Mutating a minibinder against a Campylobacter MobA-like protein

The surface covered by the binder lay where a helix of the target ran beside an exposed strand. It offered backbone groups for strand pairing and a hydrophobic patch of leucine and phenylalanine, bordered by charged side chains. The target was a MobA-like NTP transferase domain-containing protein from Campylobacter, and the binder was a minibinder of 84 residues.

Target sequence: MSNAIIMAAGLGSRLKEYTKTTHKSLFLVDNVPNLERTIRYLNEIGIDEIHIVIGYLSEQFLYLKDKYKNINLIFNSDFATKNNAYSFKLAIDYFSDSFIIDADVVLLKNIFSLETRSTYYTTLRRKTQKAEWIVCADEKDRVFDIKICTDEKPSLLGISYFTKEDAKIIKDEIYNLDDDYFLDSKLYYDNVIAKLIDKISIYSKFIDPNYVCELDDIKDIDELKEKLNGKFSRN

Starting binder: MSGLVVSIRDVRDDDLPEYVRRIRVRARLDDADEETLREVLEIFTMVLAWALSRYDVLSVEGRVERSEEGYIDFIMDIYVRERR

Structure prediction before any mutation:
């Protein structure tokens, strides 16, 4: 019954990238396109209804419908002018008992589990000069605040899960957003959820930073190779 | 800002034989201006060409619908089966 919504529109929204550039979500990580790695992990836990929101690169994604069952591709022609929250709104009818997954997260191990409550997956990032979405949770892991700052504390990984009940509250808020909200490049769907933190029950789930990295850093690719080559020897 | 949204998904139907897939391409428009219609044509053609290159295409059905909200939906259903 759970599904997944994968947010890939931001990775292909630039005009320079649509001519001859492979979409970043399809870059090979250890000889597997990264998006397929995520799809396979979801399939392993029984999630095969997958909705992928893309900006511009529909042809590059079409082969996924041949290779994996129950893929829905949602193409946003306004990817260059409307923000991440708008892209999420295009998938909103499918948002019920759903994972929401950023396409640029690289999973070195299957860290998905079937969730029964709304969950923010978090990790600890080393050496960041940019602000991160720090997840503030109490001693029972209930999230009570999200802070955008440079502290070295657990921050949003880019994977979350929302129950049908919490998703309804989030959907109602998104439907009530002014159109100007979607034109502000600094706003994300995450901002909408952060405003609702007191009205829904989200729990944090910490993911060992050795199991994840991001695509945007060439150094992350080198770290990935080390993790894949050296970390599975028997003790 | 065209307002064009295209989705490409499998639509299951109890009446379809198990070996047949229905791939639905839906283009939802705010306004059917010439530039938007050109984009719809290009995308529909691209998806159909892909389906023809990959599958046995059994039939293609098209329709246009108006939603209660005033959107215009162009829908192309491509019925396919695996090649032998």
């Amino acid at each position: 019954m759970s599904n997944a919504i994968i947010m890939a529109a931001g990775l292909g929204s630039r005009l320079k990238e649509y001519t001859k550039t492979t979409h970043k979500s399809l870059f090979l990580v250890d000889n597997v396109p990264n998006l397929e790695r995520t799809i396979r992990y979801l399939n392993e836990i029984g999630i095969d209804e997958i909705h992928i929101v893309i900006g511009y690169l529909s042809e590059q994604f079409l082969y996924l419908k041949d290779k994996y069952k129950n893929i829905n591709l949602i193409f946003n022609s306004d990817f260059a002018t409307k923000n991440n929250a708008y892209s999420f709104k295009l998938a909103i009818d499918y948002f019920s008992d759903s994972f929401i997954i950023d396409a640029d997260v690289v999973l070195l191990k299957n860290i998905f589990s079937l969730e029964t409550r709304s969950t923010y997956y978090t990790t600890l990032r080393r050496k960041t000069q940019k602000a991160e979405w720090i997840v503030c949770a109490d001693e029972k892991d209930r999230v009570f605040d999200i802070k955008i700052c440079t502290d070295e504390k657990p921050s949003l990984l880019g994977i979350s899960y929302f129950t049908k009940e919490d998703a309804k509250i989030i959907k109602d808020e998104i439907y009530n957003l002014d159109d100007d909200y979607f034109l502000d490049s600094k706003l994300y769907y995450d901002n909408v959820i952060a405003k609702l933190i007191d009205k829904i029950s989200i729990y944090s789930k910490f993911i060992d930073p050795n199991y994840v990295c991001e695509l945007d850093d060439i150094k992350d690719i080198d770290e990935l190779k080390e993790k894949l080559n050296g970390k599975f020897s028997r003790n | 800002m065209s307002g064009l949204v295209v989705s490409i998904r499998d639509v299951r139907d109890d009446d379809l034989p198990e070996y047949v897939r229905r791939i639905r391409v839906r283009a939802r428009l705010d306004d059917a201006d010439e530039e938007t219609l050109r984009e719809v044509l290009e995308i529909f053609t691209m998806v159909l060409a892909w389906a023809l290159s990959r599958y046995d295409v059994l039939s293609v059905e098209g329709r246009v619908e108006r939603s209660e909200e005033g959107y215009i939906d162009f829908i192309m259903d491509i019925y396919v089966r695996e090649r032998r």

All structures and outcomes here came from computer prediction, and none was measured in an assay.

In the starting design, Val6 and Ile8 in the binder's first strand formed backbone hydrogen bonds with target Phe75 and Leu73. The binder's first helix laid Ile43, Met46 and Trp50 over the hydrophobic patch, while its Asp10 and Arg54 formed salt bridges with target Lys65 and Asp66. Each mutant was made from, and compared with, the current lead, meaning the best design up to that point. All mutations were in the binder.

1. Glu39→Lys reversed the charge of a residue in the first helix that had no lasting contact with the target. Computed binding went up, and the mutant became the current lead. Lys39 rested against target Ser77 and formed a salt bridge with target Asp78, so placing a positive charge near that acidic loop residue probably explained the gain. Elsewhere, binder Met46 reached target Phe75, while binder Leu4 and Val5 let go of target Ser77 and Leu90.

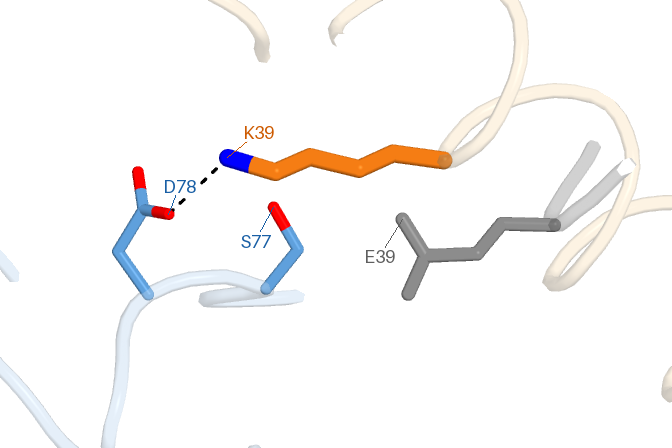
Glu39→Lys beside target Ser77 and Asp78, with the old side chain in gray, the new one in orange and target residues in blue. In every panel, a dashed line is a polar contact in that particular model; the text goes by what most predictions agree on, which may be fewer bonds.

2. Arg9→Ile, Arg21→Lys and Val47→Ile came together. Arg9, in the first strand, had grazed target Lys65, Ile71, Asn72 and Tyr94; Arg21, in the second, had hydrogen-bonded to the backbone of target Lys65; and Val47, in the helix, had brushed target Leu62 and Phe75. Predicted binding hardly moved, and none of the mutations was kept. Ile47 settled against target Phe75, but Lys21 lacked the hydrogen bond and Ile9 stayed peripheral. Gains and losses may have cancelled.

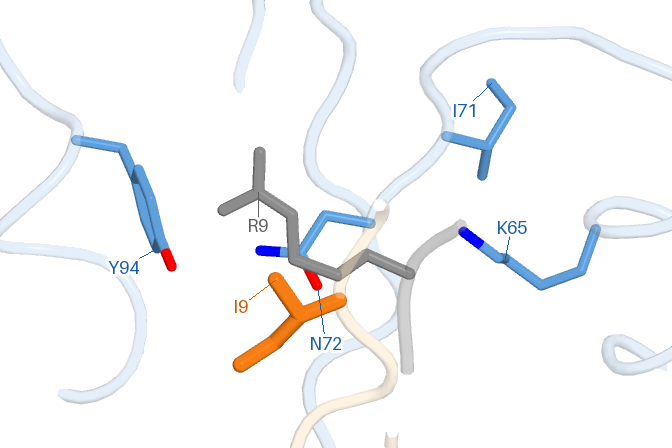
Arg9→Ile with target Lys65, Ile71, Asn72 and Tyr94.

3. Lys39→Arg, Ile43→Met and Trp50→Phe altered the helix face. Lys39 had engaged target Ser77 and Asp78, Ile43 had touched target Phe75, and Trp50 had covered target Leu62 and Lys65. The set was predicted to impair binding severely and was dropped. The mutant could not be placed reliably on the target, leaving no new contacts to interpret. Each swap preserved charge or hydrophobicity, which suggested that shape also mattered somewhere along this face.

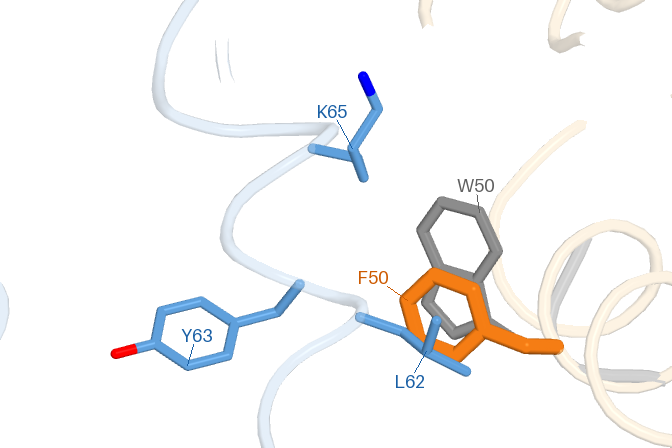
Trp50→Phe, overlaid on the current lead's pose, with target Leu62, Tyr63 and Lys65.

4. Val6→Phe, Lys39→Asn and Trp50→Ile changed the strand residue paired with target Phe75, along with the helix residues that met target Asp78 and Leu62. Computed binding fell sharply, and the current lead stood. No dependable bound arrangement emerged. Crowding at the strand, loss of the salt bridge and removal of a broad ring were all plausible causes, but could not be separated.

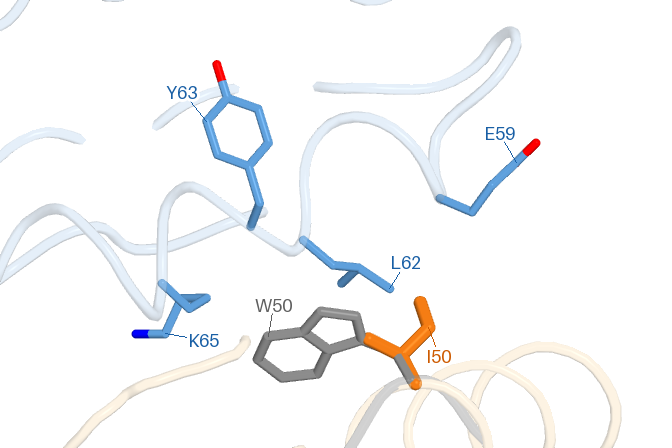
Trp50→Ile, superimposed on the current lead's pose, with target Glu59, Leu62, Tyr63 and Lys65.

5. Ile8→Leu was paired with Val80→Ile. Ile8 had sat against target Lys65, Leu73 and Phe75, whereas Val80, in the fourth strand, had no regular target partner. The pair was predicted to improve binding greatly, and both mutations were carried forward. Leu8 kept the same neighbours and the backbone bond to target Leu73, Ile80 stayed out of the interface, and binder Arg9 came to rest on target Asn72. Leucine branches farther from the backbone than isoleucine and may have fitted better, but the contacts did not explain so large a gain, and neither mutation was tested alone.

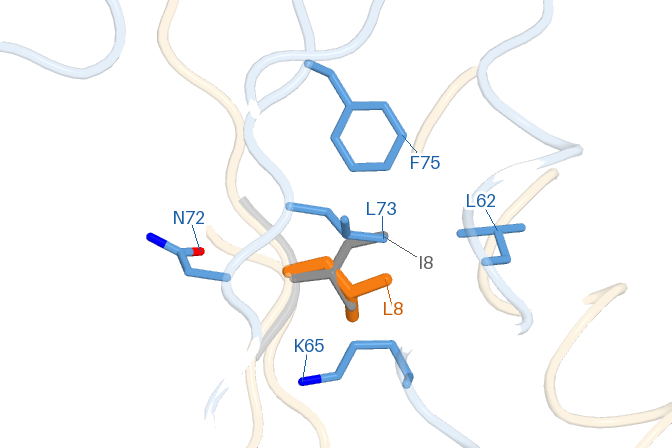
Ile8→Leu among target Leu62, Lys65, Asn72, Leu73 and Phe75.

6. Tyr55→Lys replaced a loop residue that had hydrogen-bonded to target Asp66. The mutation was expected to hurt badly and was discarded. The binder's position became uncertain, even though a lysine might seem a natural partner for aspartate. Possibly the site needed the packing of an aromatic ring, which a flexible, charged chain could not supply.

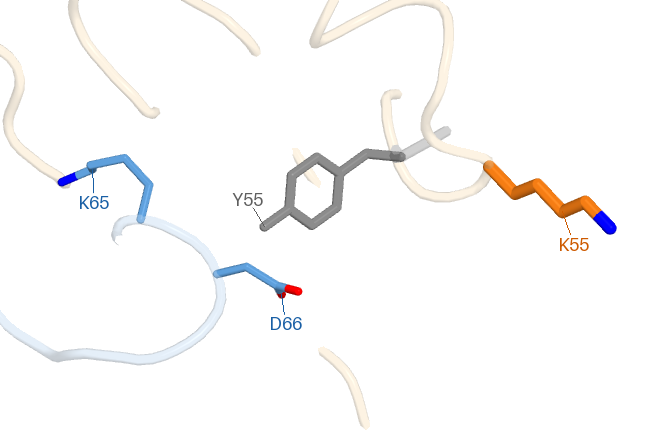
Tyr55→Lys, overlaid on the current lead's pose, with target Lys65 and Asp66.

7. Arg21→His and Lys39→Leu exchanged the strand residue bonded to the backbone of target Lys65 and the helix residue bridged to target Asp78. Computed binding dropped steeply, so neither was retained. There was no trustworthy model of the complex. Histidine has less reach than arginine and leucine cannot form a salt bridge, so either polar link, or both, may have been missed.

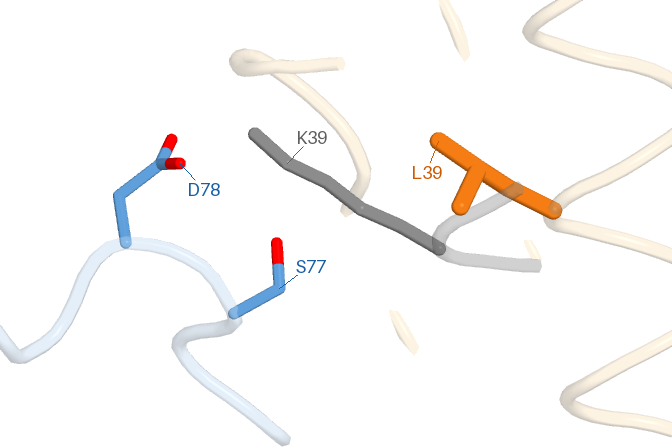
Lys39→Leu near target Ser77 and Asp78.

8. Lys39→Ile changed only the helix residue that lay on target Ser77 and paired with target Asp78. A large loss of binding was predicted, and lysine stayed. Ile39 still touched target Ser77, and binder Arg54 gained packing against target Asp66, but the salt bridge to target Asp78 was gone. This single mutation suggested that nonpolar contact could not substitute for lysine's charged tip.

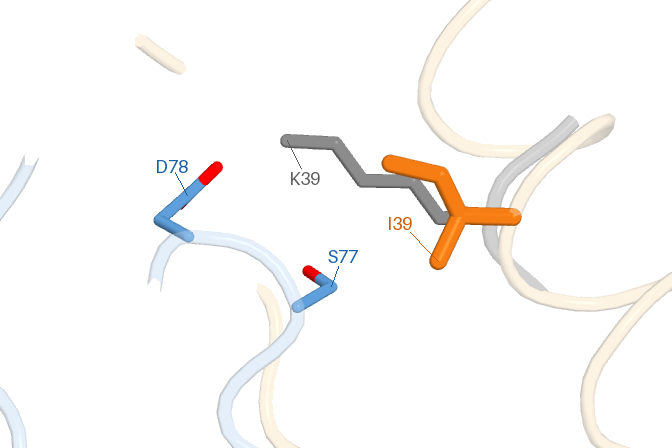
Lys39→Ile alongside target Ser77 and Asp78.

9. Tyr55→Phe removed the hydroxyl from the loop residue that had hydrogen-bonded to target Asp66. This was predicted to improve binding, and the mutant took over as the current lead. Phe55 leaned against target Asp66, while binder Met1 gained packing and a backbone hydrogen bond with target Asp179, and binder Asp10 met target Lys69. Read alongside Tyr55→Lys, the result implied that the ring was the useful part of the tyrosine.

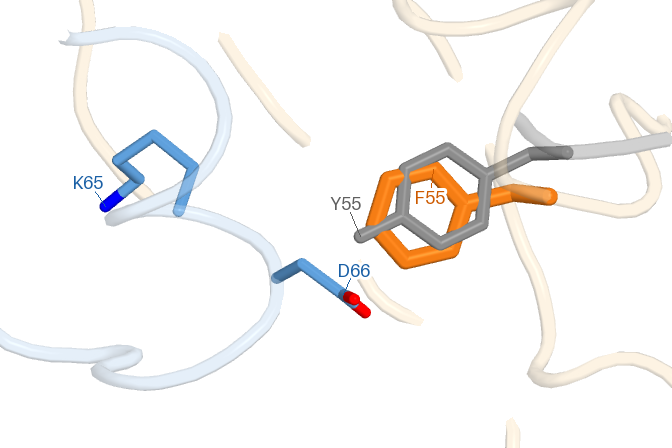
Tyr55→Phe next to target Lys65 and Asp66.

10. Leu8→Ile, Arg9→Val and Arg21→Trp all fell in the binder's sheet. Leu8 had contacted target Lys65, Leu73 and Phe75, Arg9 had touched target Asn72, and Arg21 had engaged target Lys65 and Lys69. Together they were expected to hurt greatly, and they were rejected. The prediction did not settle on a convincing complex. Undoing Leu8 or putting a bulky ring in place of Arg21 could have been responsible, though a part for Val9 could not be excluded.

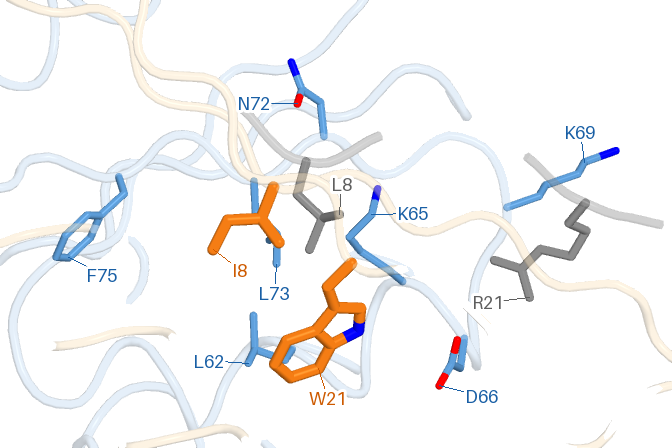
Leu8→Ile and Arg21→Trp with target Leu62, Lys65, Asp66, Lys69, Asn72, Leu73 and Phe75.

11. Ser7→Thr came with Ala32→Glu and Glu69→Asp. Ser7, in the first strand, had skimmed target Asn72, Leu73 and Ile74; the other two sat in loops without stable target contacts. Computed binding stayed about level, leaving the current lead in place. Thr7 pressed against target Ile74, and both loop residues remained unengaged. Binder Met1 reached target Leu183 and binder Glu82 formed a salt bridge with target Lys69, yet these additions brought no net predicted benefit.

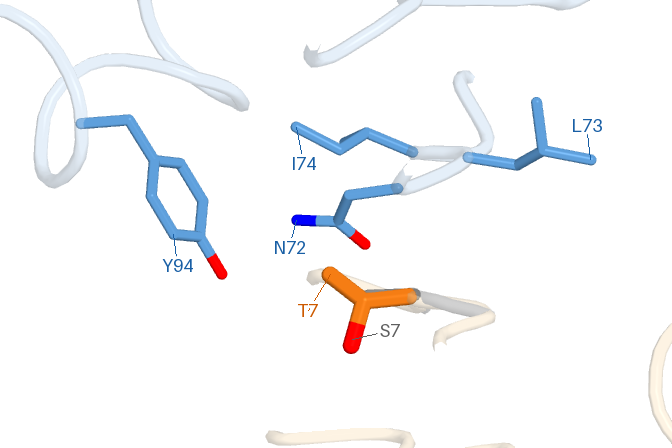
Ser7→Thr facing target Asn72, Leu73, Ile74 and Tyr94.

12. Ser7→Thr was next made alone, adding a methyl group where serine had lightly met the target strand. Computed binding went down, and serine was kept. Thr7 again lay against target Ile74, while binder Asp10 and Arg21 lost their packing with target Lys69. The loop mutations in the previous mutant may have offset a cost of threonine, although how was unclear.

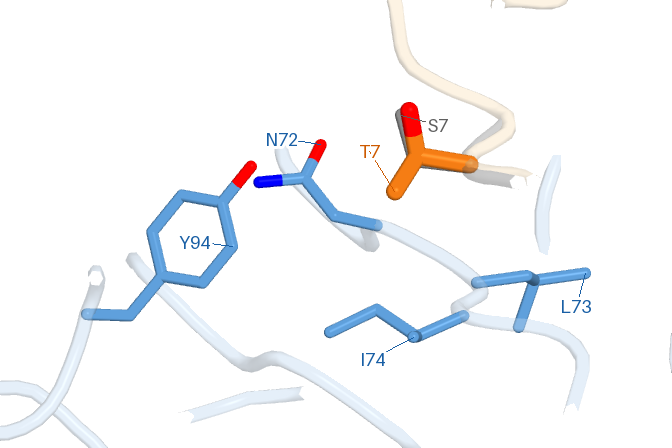
Ser7→Thr with target Asn72, Leu73, Ile74 and Tyr94.

13. Ser7→Thr, at the same lightly touching strand position, was combined with Arg38→Ala, at a helix position with no steady partner on the target. The combination was predicted to impair binding and was set aside. Thr7 contacted target Ile74 once more, and Ala38 remained outside the interface. The contacts with target Lys69 survived this time, so their loss could not be a general explanation for threonine's showing.

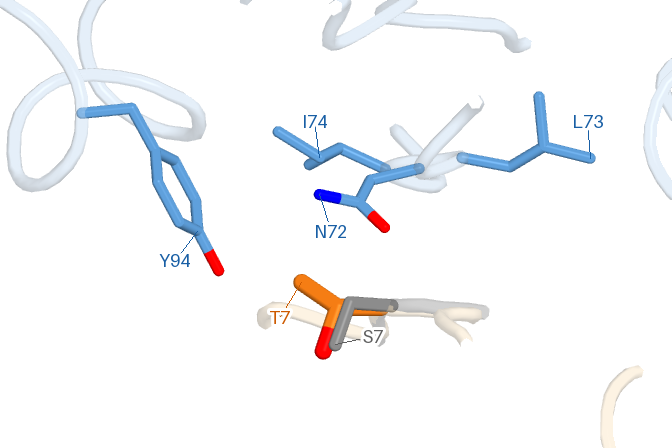
Ser7→Thr beside target Asn72, Leu73, Ile74 and Tyr94.

14. Met46→Ser shortened a helix side chain that had stretched across target Glu59, Leu62 and Phe75. The mutation was expected to hurt, and it was not adopted. Ser46 made only glancing contact with target Glu59 and Leu62 and no longer reached the phenylalanine. A small polar group probably left part of the hydrophobic patch uncovered.

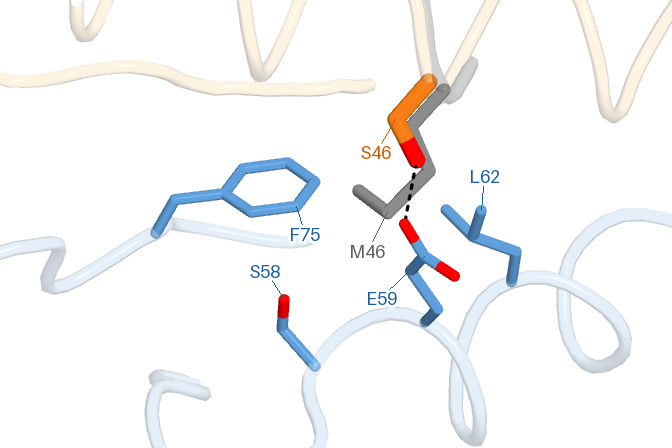
Met46→Ser with target Ser58, Glu59, Leu62 and Phe75.

15. Trp50→Lys replaced the ring that the helix had laid over target Leu62 and Lys65. Predicted binding plunged, and tryptophan remained. The binder had no well-defined placement. Lysine likely provided too little cover for the leucine, while also bringing a positive charge close to target Lys65.

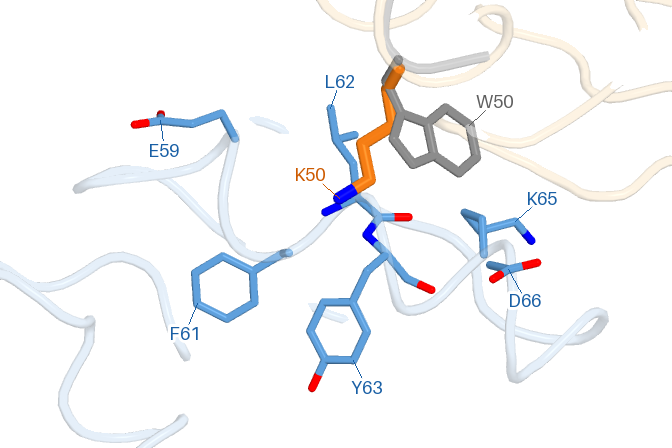
Trp50→Lys, laid over the current lead's pose, with target Glu59, Phe61, Leu62, Tyr63, Lys65 and Asp66.

16. Met76→Gln put a polar side chain at a fourth-strand position that had no consistent contact with the target. Computed binding was essentially unchanged, and the mutation was left behind. Gln76 did not engage the target either, which probably accounted for the lack of effect, although binder Arg21 now lay near the like charge of target Lys69.

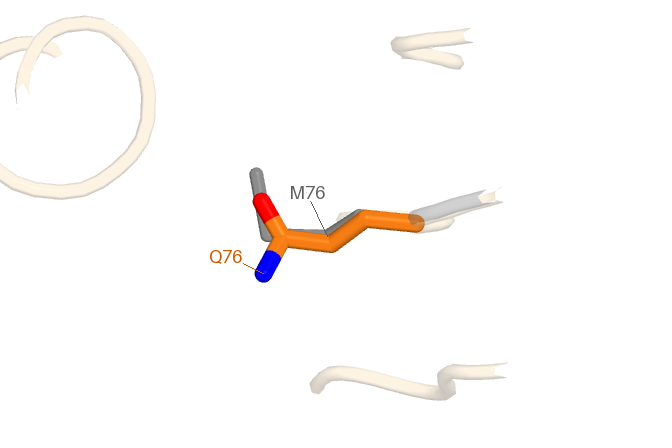
Met76→Gln, with no target residue near enough to be drawn.

17. Ser2→Asp added a negative charge near the binder's amino terminus, where serine had brushed target Lys82. It was expected neither to help nor to hurt, so the current lead was retained. Asp2 formed no lasting contact, perhaps because the chain end was too mobile to hold a salt bridge. Binder Glu82 traded its closeness to target Asp66 for a salt bridge with target Lys69, without evident benefit.

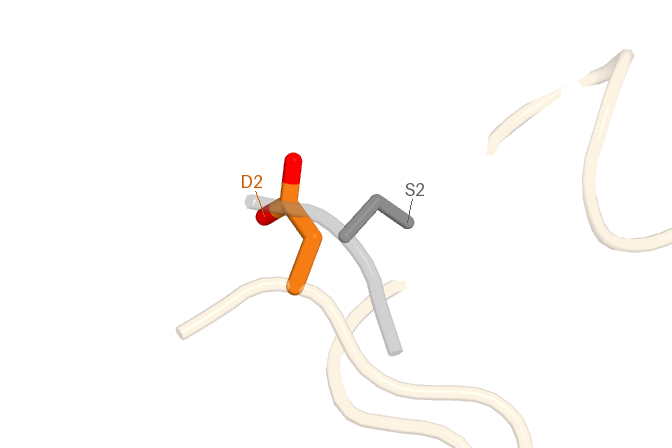
Ser2→Asp, with no target residue within drawing distance.

18. Ile23→Leu in the second strand was joined by Arg38→Ala and Leu52→Lys in the helix. None of the old residues had steadily touched the target. Computed binding rose, and all three mutations were kept. Leu23 just reached target Lys65, Ala38 and Lys52 stayed clear of the interface, and binder Trp50 gained contact with target Tyr63. A subtle shift in the binder's own packing may have helped, but no single mutation could be credited.

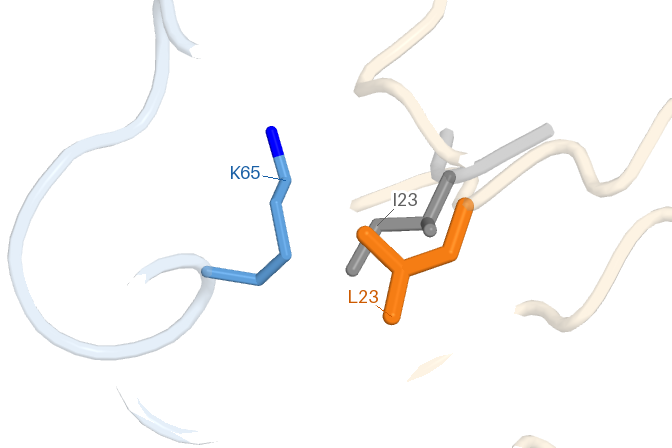
Ile23→Leu near target Lys65.

That last mutant was the best design overall. It carried Ile8→Leu, Ile23→Leu, Arg38→Ala, Glu39→Lys, Leu52→Lys, Tyr55→Phe and Val80→Ile. Its interface was modelled with confidence, and its predicted binding was far better than that of the starting design.

Final binder: MSGLVVSLRDVRDDDLPEYVRRLRVRARLDDADEETLAKVLEIFTMVLAWAKSRFDVLSVEGRVERSEEGYIDFIMDIYIRERR

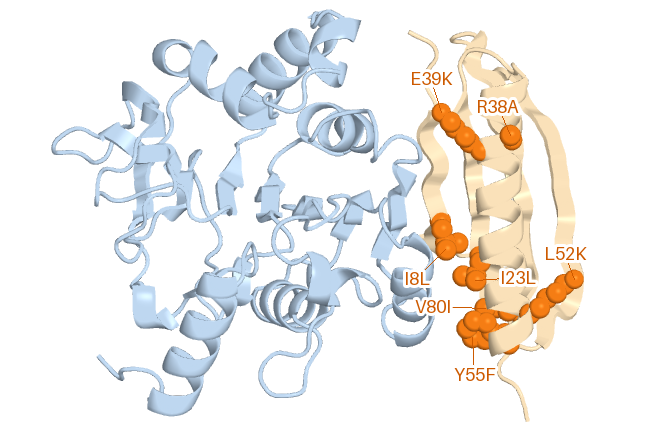
The final complex, with the target in pale blue, the binder in pale orange and side chains that differ from the start as orange spheres.

The predictions favored a binder that paired a strand with target Leu73 and Phe75 and covered the neighbouring hydrophobic patch with a helix. Binder Val6 and Leu8 supplied the pairing, though leucine's advantage was seen only together with Ile80. Binder Ile43, Met46 and Trp50 supplied the cover, with single mutants supporting a long nonpolar side chain at 46 and a broad aromatic one at 50.

Around that centre, the predictions favored lysine at binder position 39, facing target Asp78, and phenylalanine at 55, against target Asp66. The final design also retained polar links from binder Asp10 and Arg21 to target Lys65 and from binder Arg54 to target Asp66, none of them tested individually. The choices to avoid in the binder, by these predictions, were a nonpolar residue at 39, serine at 46, lysine at 50 or 55, and threonine at 7, where an added contact never raised computed binding.